The target is a bacterial nitroreductase family deazaflavin-dependent oxidoreductase.

Target sequence: MTSKNLPGAGSTTHDRPESTAEKEEFSSGGNRHLILLRGKVGLAIDTFVLWLTGYSLMTKQYTHANGLPYQPTLLLYTTGARSGKRRRCGLPYFRVDGQYIVRGSNGGGATDPHWCHNVRAHSDARIRIKGRTKRIEAHVAAGEERARVFKALSEMGESTEQYQAMCAPRELPLVVLREV

Starting minibinder sequence: GLAEAIDILLNIVDETDADIEEDADKEWKKALKKSKRLLKKLKKKRTKENLEEFMEFVLEGVLKAADDDDEVEDYAEEAIKEILEYLIENDLDN

Predicted structure:
């Protein structure tokens, strides 16, 4: 019996800062118990590898463990909504109509991840993807745009619909990262 | 063992190096070239000196990623060793 019901919806590992500790301002956004790289040391190692190569070990561990193909991952640099401090996290991403899309899945949790609050407060941000840093402007898709993006992501796989169901009643943020 | 991990890491670095854009970050370009050089040295001859040089390079990068967190400094070497072992067990079979 093939097993698993998805937290593989969580395979798109998302920024989720652990607790209130200041030293966790960067993270891969993944589900901690699925990752061999645990704690702040593991996150730092994954961040370095992702920075250097564009390859996330945490994403690889998750997708491999669940029999899924590797999910491309970027580093998102945001400005903290309240603190104003630089924040960073690793996020799986998708391409829709030439734009980068990331999901505020937070592993299916009840609240939006902190990076979503950050980009709502400070939309000017940066991404690092495939060894390049690019300036972007982030916005949360709404209305017809959200419907179109959601449909496109649903055609790419089942995880977007699954995360939306897990997040209920909150609406899964679909964030467009527009290169400027 | 370690030989397989070095090959995996070299493949990742080579793929990334092939995609370098002309205006890519100079610090990043230097880091990528250094990683490639150090991994090639390890592939050719796995001496204590070559391994230590590679581990030092990785540790420096990890510490930058951690913004000088003392806890990270204390445990980073052990974590890097675990990553290498994971790559050997999991990526060679897929």
């Amino acid at each position: 019996m093939t097993s698993k019901n998805l937290p593989g919806a969580g395979s798109t590992t998302h920024d989720r800062p652990e607790s209130t500790a200041e030293k966790e301002e960067f993270s891969s956004g993944g589900n901690r118990h699925l990752i061999l790289l645990r704690g702040k040391v593991g996150l730092a190692i994954d961040t370095f590898v992702l920075w250097l190569t564009g390859y996330s070990l945490m994403t690889k561990q998750y997708t491999h463990a669940n029999g899924l193909p590797y999910q491309p991952t970027l580093l998102l640099y945001t400005t903290g909504a309240r603190s104003g401090k630089r924040r960073r996290c690793g996020l799986p991403y998708f391409r829709v109509d030439g734009q980068y899309i990331v999901r505020g899945s937070n592993g299916g949790g009840a609240t939006d991840p902190h990076w979503c609050h950050n980009v709502r407060a400070h939309s000017d941000a940066r991404i690092r993807i495939k060894g390049r840093t690019k300036r972007i402007e982030a916005h949360v898709a709404a209305g017809e745009e959200r419907a179109r993006v959601f449909k496109a992501l649903s055609e790419m796989g089942e995880s977007t619909e699954q995360y939306q169901a897990m997040c209920a009643p909150r609406e899964l943020p679909l964030v467009v990262l527009r290169e400027v | 063992g370690l030989a397989e991990a070095i090959d995996i890491l070299l493949n990742i670095v080579d793929e990334t190096d092939a995609d370098i854009e002309e205006d890519a970050d100079k610090e990043w370009k230097k880091a990528l070239k250094k990683s490639k050089r150090l991994l090639k040295k390890l592939k050719k001859k796995r001496t204590k000196e070559n391994l230590e040089e590679f581990m030092e390079f990785v540790l420096e990068g990890v510490l930058k990623a951690a913004d000088d967190d003392d806890e990270v400094e204390d445990y980073a070497e052990e974590a890097i060793k675990e990553i290498l072992e994971y790559l050997i067990e999991n990526d060679l079979d897929n």

All structures and outcomes here come from comparing computed models, not from measurement.

Is Val62Phe + Asp69Leu + Tyr86Leu neutral for predicted binding? The binder's Val62 rests on target Ala44, Ile45 and Phe48, its loop residue Asp69 forms a salt bridge with target Lys40, and its Tyr86 grazes target Leu36 and Gln61.

Prediction: No, it is very detrimental, leaving no reliable pose. Phenylalanine may crowd the target helix, and leucine cannot replace the charge pair.

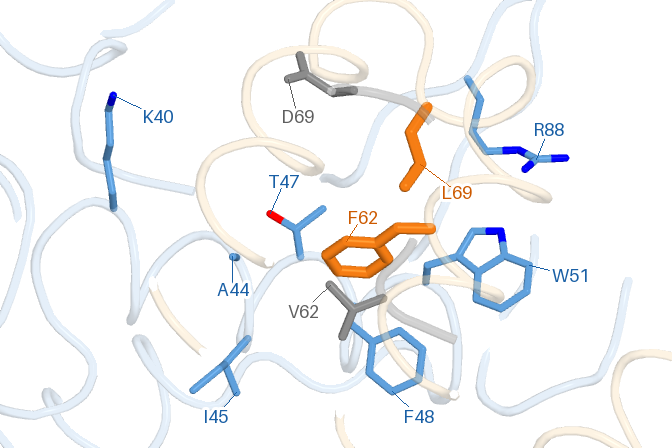
Val62Phe and Asp69Leu near target Lys40, Ala44, Ile45 and Phe48, with old side chains gray, new ones orange and target residues blue. The close-ups each come from a single predicted structure, whose polar contacts are dashed; the discussion ignores those that don't recur across predictions.

Does Trp28Phe + Val72Ala + Ile80Ala leave predicted binding better or worse? Trp28, on binder helix 2, lies against target Trp51, Leu52 and Gly131, hydrogen bonding to the backbone of the first two. On helix 4, Val72 meets target Lys40 and Val41, and Ile80 meets target Ile45.

Prediction: Far worse, with no dependable placement. Phenylalanine lacks a side-chain hydrogen bond donor, and the alanines probably leave gaps.

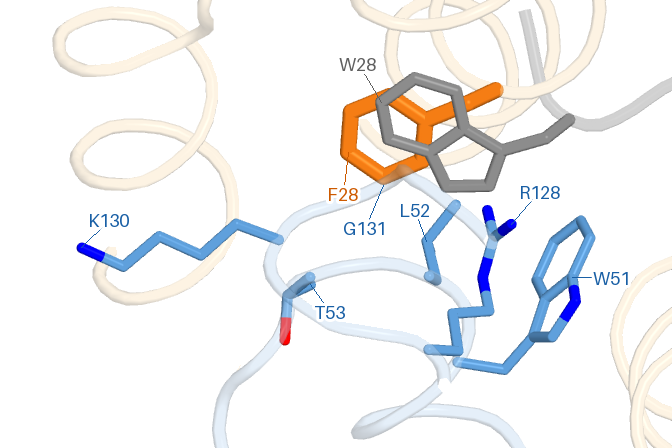
Trp28Phe beside target Trp51, Leu52 and Gly131.

Might Trp28Tyr + Ala31Ser + Val62Ala weaken modelled binding? The binder's Trp28 bonds to the target backbone at Trp51 and Leu52, Ala31 touches target Trp51, and Val62 sits against target Ala44, Ile45 and Phe48.

Prediction: Yes, greatly, and the pose becomes uncertain. Tyrosine's donor sits in a different place from tryptophan's, while the other substitutions likely erode nonpolar contact.

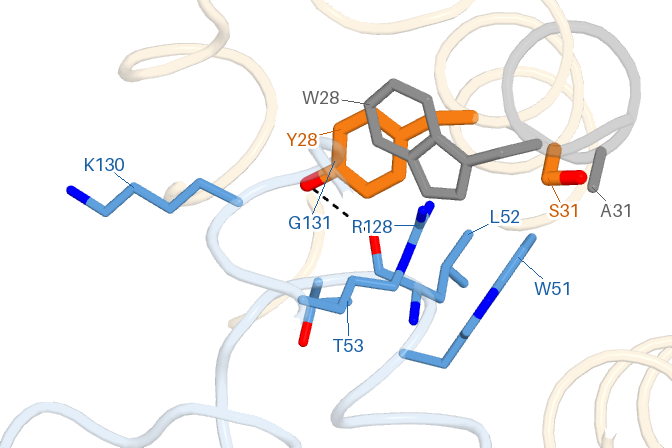
Trp28Tyr and Ala31Ser with target Trp51, Leu52 and Thr53.

Is Asp23Glu + Asp25Ile + Ala66Ile an upgrade for expected binding? In the binder's first loop, Asp23 pairs with target Arg132 and Asp25 brushes target Arg128. Ala66, on helix 3, just reaches target Ala44 and Arg88.

Prediction: No, it is a steep downgrade, without a trustworthy complex. Both isoleucines put greasy bulk near target arginines, a plausible mismatch.

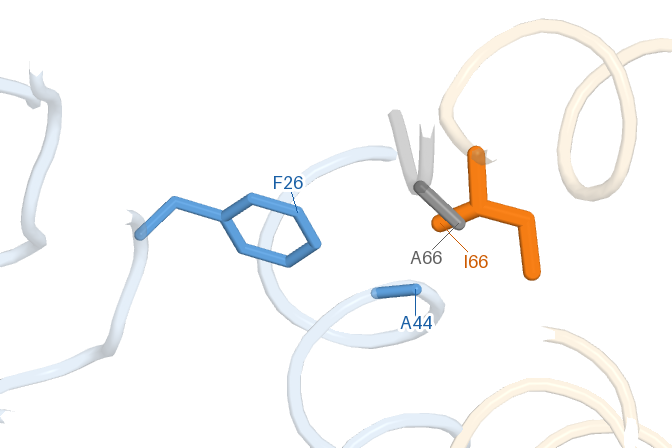
Ala66Ile, overlaid on the working design's pose, near target Phe26 and Ala44.

Any predicted binding benefit from Glu21Arg + Ala24Leu + Asp69Asn? All lie in binder loops: Glu21 forms a salt bridge with target Arg132, Ala24 skims that arginine, and Asp69 pairs with target Lys40.

Prediction: None. It is a serious liability, and the binder cannot be placed with confidence. The likely cost is electrostatic, since one acid turns positive and another neutral beside basic partners.

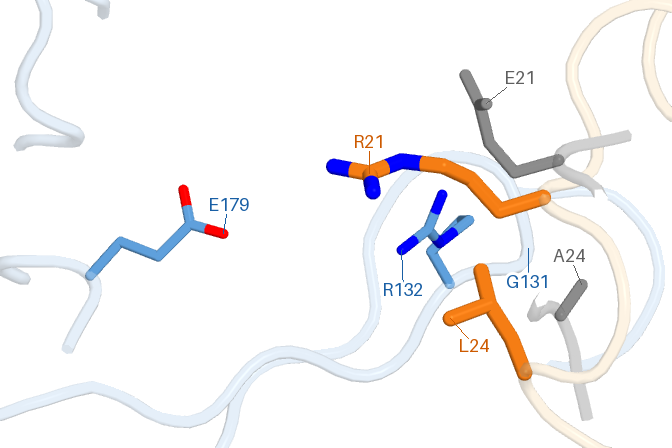
Ala24Leu and Glu21Arg, superimposed on the working design's pose, near target Gly131, Arg132 and Glu179.

Is Thr16Ile + Trp28Phe + Gly61Leu neutral as far as computed binding goes? Binder Thr16 hydrogen bonds to the target backbone at Thr53, as Trp28 does at Trp51 and Leu52. Binder Gly61 scarcely meets target Phe48.

Prediction: No, it is highly detrimental, and no clear pose emerges. The new side chains cannot make those hydrogen bonds, and leucine may not fit where glycine does.

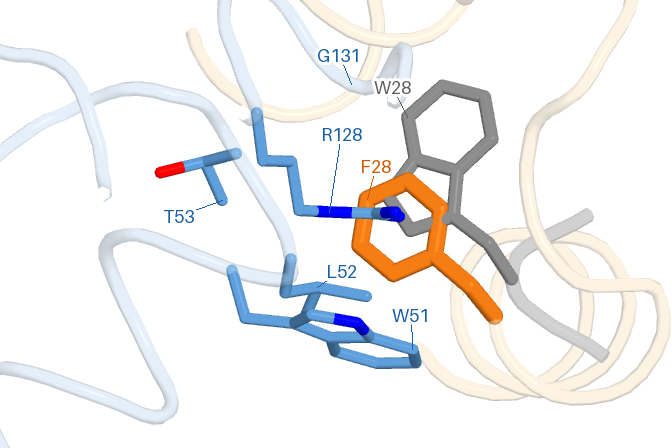
Trp28Phe, laid onto the working design's pose, beside target Trp51, Leu52 and Thr53.

Is modelled binding better or worse with Phe57Val + Gly61Arg + Glu71Lys? On binder helix 3, Phe57 leans on target Phe48 and Gly61 lies at its edge. Binder Glu71 pairs with target Lys40.

Prediction: Much worse, with the docking left unresolved. Lysine facing lysine probably repels, while target Phe48 would lose an aromatic partner and acquire a bulky, charged neighbor.

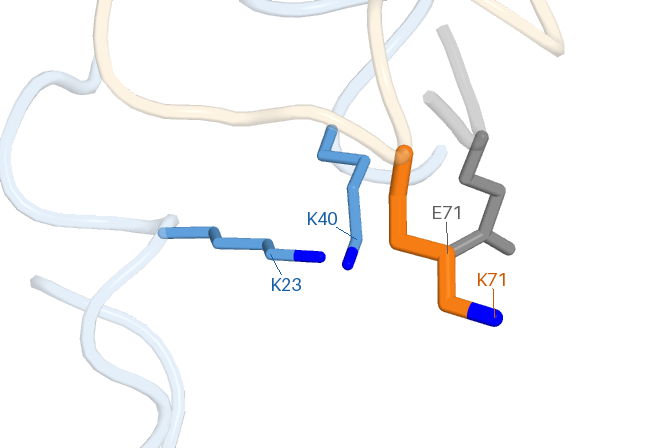
Glu71Lys, overlaid on the working design's pose, with target Lys23 and Lys40.

Would Phe57Leu + Ala76Ser + Asp91Met make a weaker predicted binder? The binder's Phe57 contacts target Phe48, Ala76 lightly touches target Val41 and Ile45, and Asp91 has no lasting partner.

Prediction: Yes, far weaker, and without a credible pose. Removing the ring or putting a hydroxyl by a nonpolar patch could be responsible, but these effects cannot be separated.

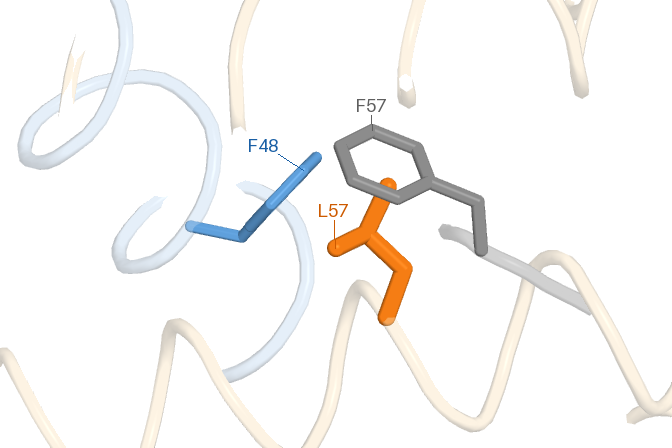
Phe57Leu next to target Phe48.

Does Val58Tyr + Gly61Met + Ile83Val upgrade expected binding? Binder Val58 and Gly61 only graze target Phe48, while Ile83, on helix 4, rests against target Ile45.

Prediction: No, it is a major downgrade that leaves the placement in doubt. Light contact need not mean spare room, and the larger side chains may push helix 3 off the target.

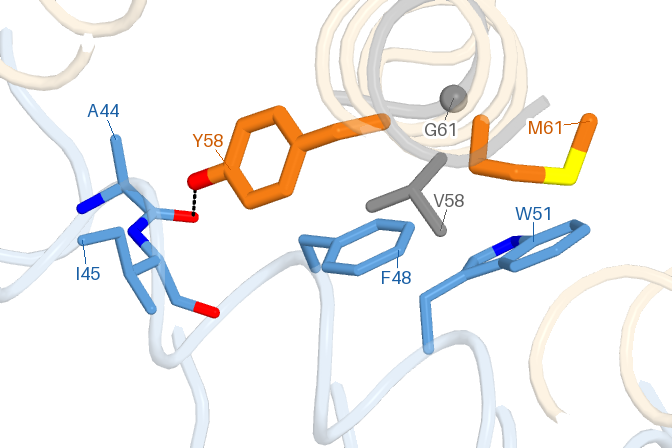
Val58Tyr and Gly61Met near target Ile45, Phe48 and Trp51.

Any computed binding gain from Leu32Trp + Val72Met + Ile83Gln? The binder's Leu32 touches target Leu52, Val72 touches target Lys40 and Val41, and Ile83 touches target Ile45.

Prediction: None. It is a heavy liability, yielding no convincing complex. Two snug contacts may be overfilled, and glutamine brings a polar amide to a hydrophobic surface.

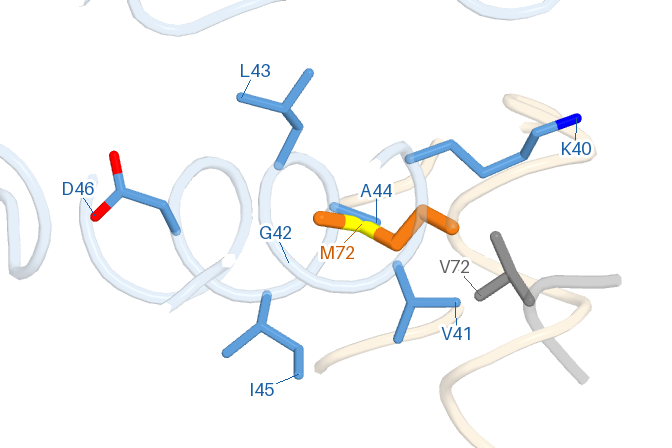
Val72Met, superimposed on the working design's pose, by target Lys40, Val41 and Ala44.

Is Lys34Glu + Ala66Gly + Ile80Phe neutral for modelled binding? Binder Lys34 makes no consistent contact, Ala66 brushes target Ala44 and Arg88, and Ile80 lies against target Ile45.

Prediction: No, it is detrimental. Phe80 still meets target Ile45 and Gly66 still skims target Arg88, but the binder shifts and its Val72 loses target Val41. The larger ring may disturb the seating of helix 4, or glycine may loosen helix 3.

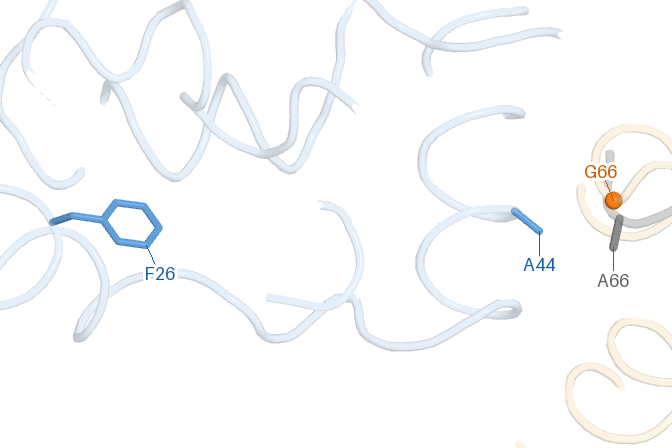
Ala66Gly near target Phe26 and Ala44.

Does Leu32Ser + Ala79Ile + Ile83Val leave expected binding better or worse? The binder's Leu32 sits on target Leu52, Ala79 just reaches target Val41 and Ile45, and Ile83 contacts target Ile45.

Prediction: Far worse, with no reliable arrangement. Serine gives up a leucine-to-leucine contact, and redistributing bulk along helix 4 may spoil its fit.

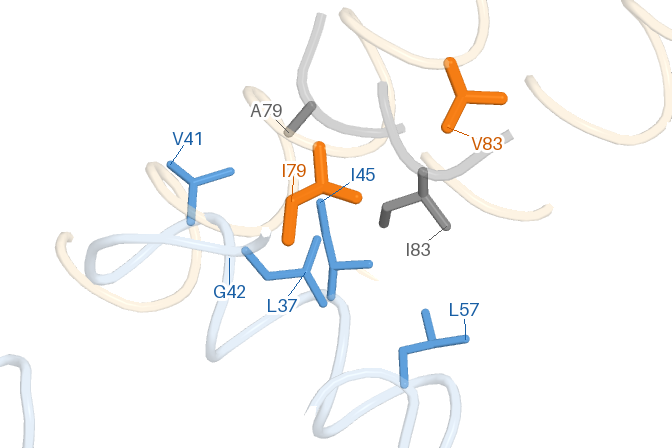
Ile83Val and Ala79Ile, laid onto the working design's pose, near target Val41 and Ile45.

Might Glu4Ile + Ile12Leu + Asp68Gly weaken predicted binding? Ile12, on binder helix 1, touches target Thr53 and Tyr55. Neither Glu4 on that helix nor Asp68 in the loop after helix 3 has a steady partner.

Prediction: Not weaker; stronger, in fact, and this variant becomes the working design. Leu12 keeps both contacts and adds target Lys60, Gly68 grazes target Arg86, and Ile4 remains unengaged. The pose shifts, bringing binder Lys64 and Ala65 against target Trp51. Ala65 leaves target Phe48 and moves its backbone hydrogen bond from target Arg88 to Tyr77, while binder Asp69 loses its salt bridge to target Lys40. Glycine's flexibility may let the loop resettle, though no substitution can be credited alone.

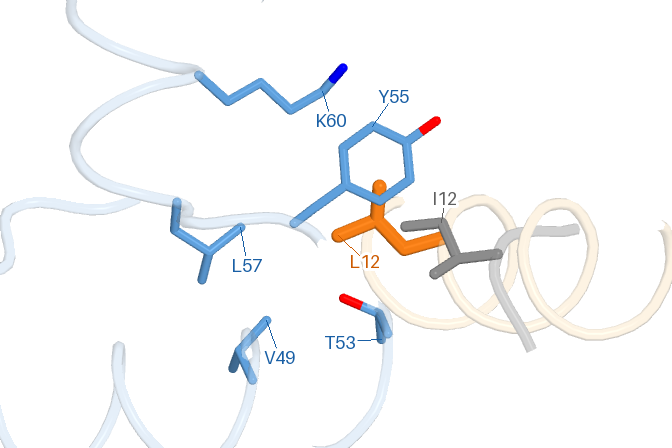
Ile12Leu with target Thr53, Tyr55 and Lys60.

Is Ile4Glu + Asp17Glu + Trp28Arg an upgrade in modelled binding over this working design? Binder Ile4 and Asp17 have no regular contacts. Trp28 lies against target Trp51, Leu52, Lys130 and Gly131, bonding to the backbone of the first two.

Prediction: Yes, a large upgrade, and all three substitutions carry forward, restoring Glu4. Neither glutamate engages the target. Arg28 hydrogen bonds to the target backbone at Leu52 and Thr53 and still touches Gly131. Binder Tyr75 gains a bond to the backbone of target Lys40, while binder Thr16 loses its bond to Thr53, and binder Ala31 and Val72 leave target Trp51 and Arg88, respectively. Arginine plausibly suits the exposed carbonyls at the end of the target helix, despite the like charge of target Arg128 nearby, but its contribution is not isolated.

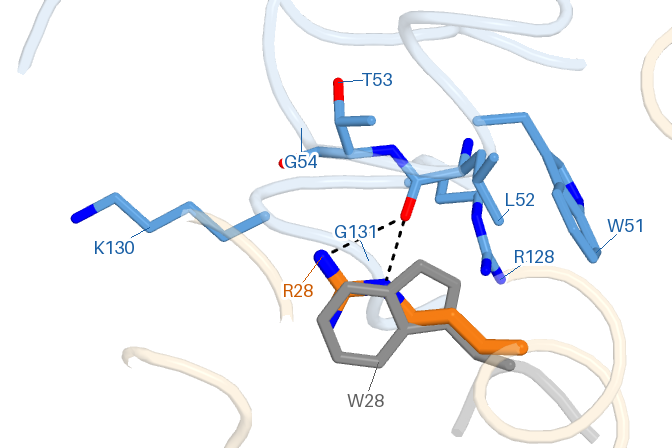
Trp28Arg beside target Leu52, Thr53, Arg128 and Gly131.

Any expected binding benefit from Arg28Phe + Phe57Val + Asp69Asn? Binder Arg28 bonds to the target backbone at Leu52 and Thr53, and Phe57 meets target Phe48. Asp69 now lies along target Arg86, Arg87 and Arg88, pairing with Arg87 and bonding to the Arg88 backbone.

Prediction: None. It is a large liability, and the pose moves. Phe28 touches target Leu52, Lys130 and Gly131 without hydrogen bonding, Val57 retains target Phe48, and Asn69 bonds only to the backbone of target Arg86. Binder Asp70 also loses its salt bridge to target Lys85. These polar losses probably outweigh gains such as binder Asp19 pairing with target Lys130.

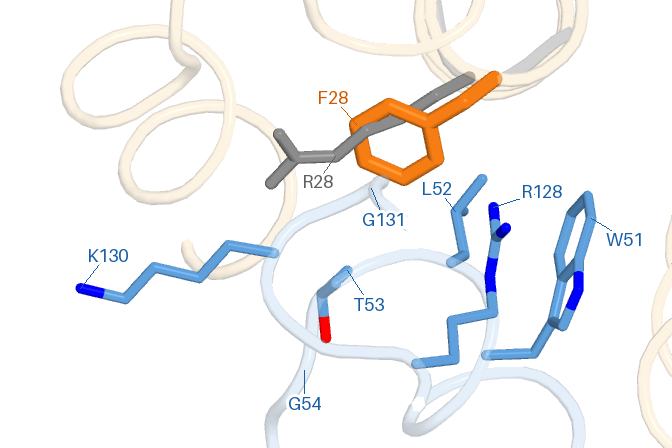
Arg28Phe near target Leu52, Lys130 and Gly131.

Is Arg28Phe + Phe57Ala + Asp69Asn neutral for computed binding? The binder's Arg28 holds the target backbone at Leu52 and Thr53, Phe57 rests on target Phe48, and Asp69 pairs with target Arg87.

Prediction: No, it is strongly detrimental. Phe28 contacts target Leu52 and Gly131, Ala57 hardly reaches target Phe48, and Asn69 again bonds only to the backbone of target Arg86. Binder Asp70 loses its salt bridge to target Arg87. The repeated loss of polar contacts is a likely cause, although both variants also shrink position 57.

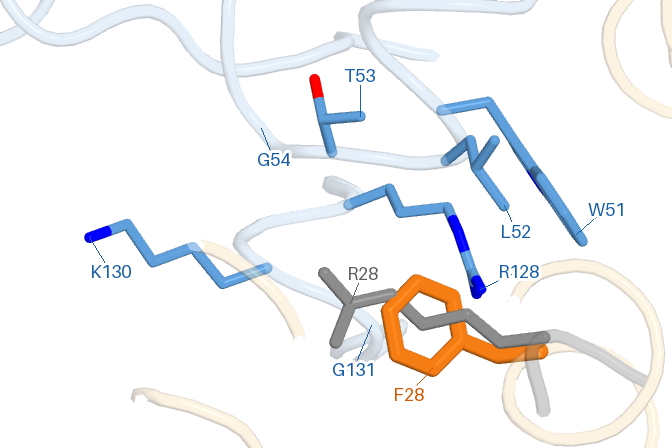
Arg28Phe with target Leu52, Thr53 and Gly131.

Is predicted binding better or worse after Leu12Thr + Glu21Arg + Phe57Met? In the working design, Leu12 touches target Thr53 and Tyr55, Glu21 pairs with target Arg132, and Phe57 contacts target Phe48.

Prediction: Much worse. Thr12 keeps only target Thr53, Arg21 finds no stable partner, and Met57 stays on target Phe48. The broken salt bridge and reduced nonpolar cover probably both matter.

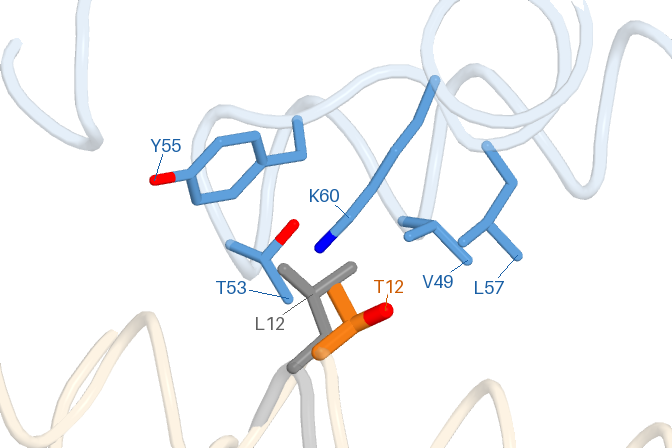
Leu12Thr near target Thr53 and Tyr55.

Would Glu21Lys + Arg28Leu + Ala66Ser weaken modelled binding? Binder Glu21 pairs with target Arg132, Arg28 bonds to the target backbone at Leu52 and Thr53, and Ala66 brushes target Tyr77 and Arg88.

Prediction: Yes, it is weaker. Lys21 only grazes target Arg132, Leu28 touches target Leu52 and Gly131 without hydrogen bonds, and Ser66 keeps the same light contacts. Binder Asp25 loses its salt bridge to target Arg128. Binder Thr16 regains its bond to target Thr53, apparently too little to offset the lost polar contacts.

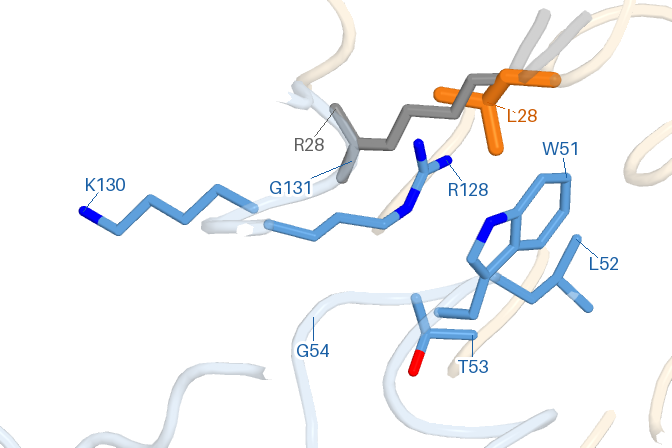
Arg28Leu beside target Leu52, Arg128 and Gly131.

The best design overall carries Ile12Leu + Asp17Glu + Trp28Arg + Asp68Gly and is predicted to bind far better than the start.

Its sequence: GLAEAIDILLNLVDETEADIEEDADKERKKALKKSKRLLKKLKKKRTKENLEEFMEFVLEGVLKAADGDDEVEDYAEEAIKEILEYLIENDLDN

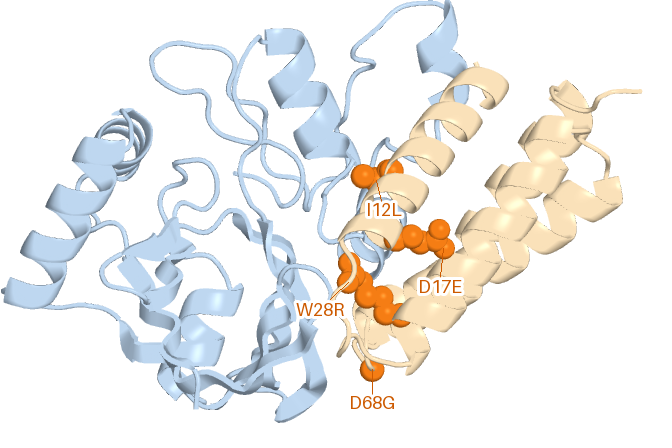
The whole final complex, with the target pale blue, the binder pale orange and side chains that differ from the start as orange spheres.

The predictions favor a hydrophobic center along the target helix from Lys40 to Thr53. Binder Phe57 covers target Phe48, Val62 and Ile80 meet target Ile45, and Tyr75, Ala79 and Ile83 meet target Val41. Binder Leu32 rests on target Leu52, and Leu12 on target Thr53 and Tyr55. At the end of that helix, they favor a long hydrogen bond donor, arginine, at binder position 28.

Around this center, they favor acids facing the target's basic strands. Binder Glu21 and Asp23 pair with target Arg132, and Asp25 with target Arg128. Binder Asp67, Asp69, Asp70 and Glu71, around the flexible Gly68, engage target Lys85, Arg86, Arg87 and Arg126.

Because substitutions come in groups, advice on any single position is an inference. With that caution, the predictions favor keeping the negative charge at binder positions 21 and 69, and avoiding purely nonpolar side chains at 28, added bulk at 61, and smaller or polar replacements in the hydrophobic center.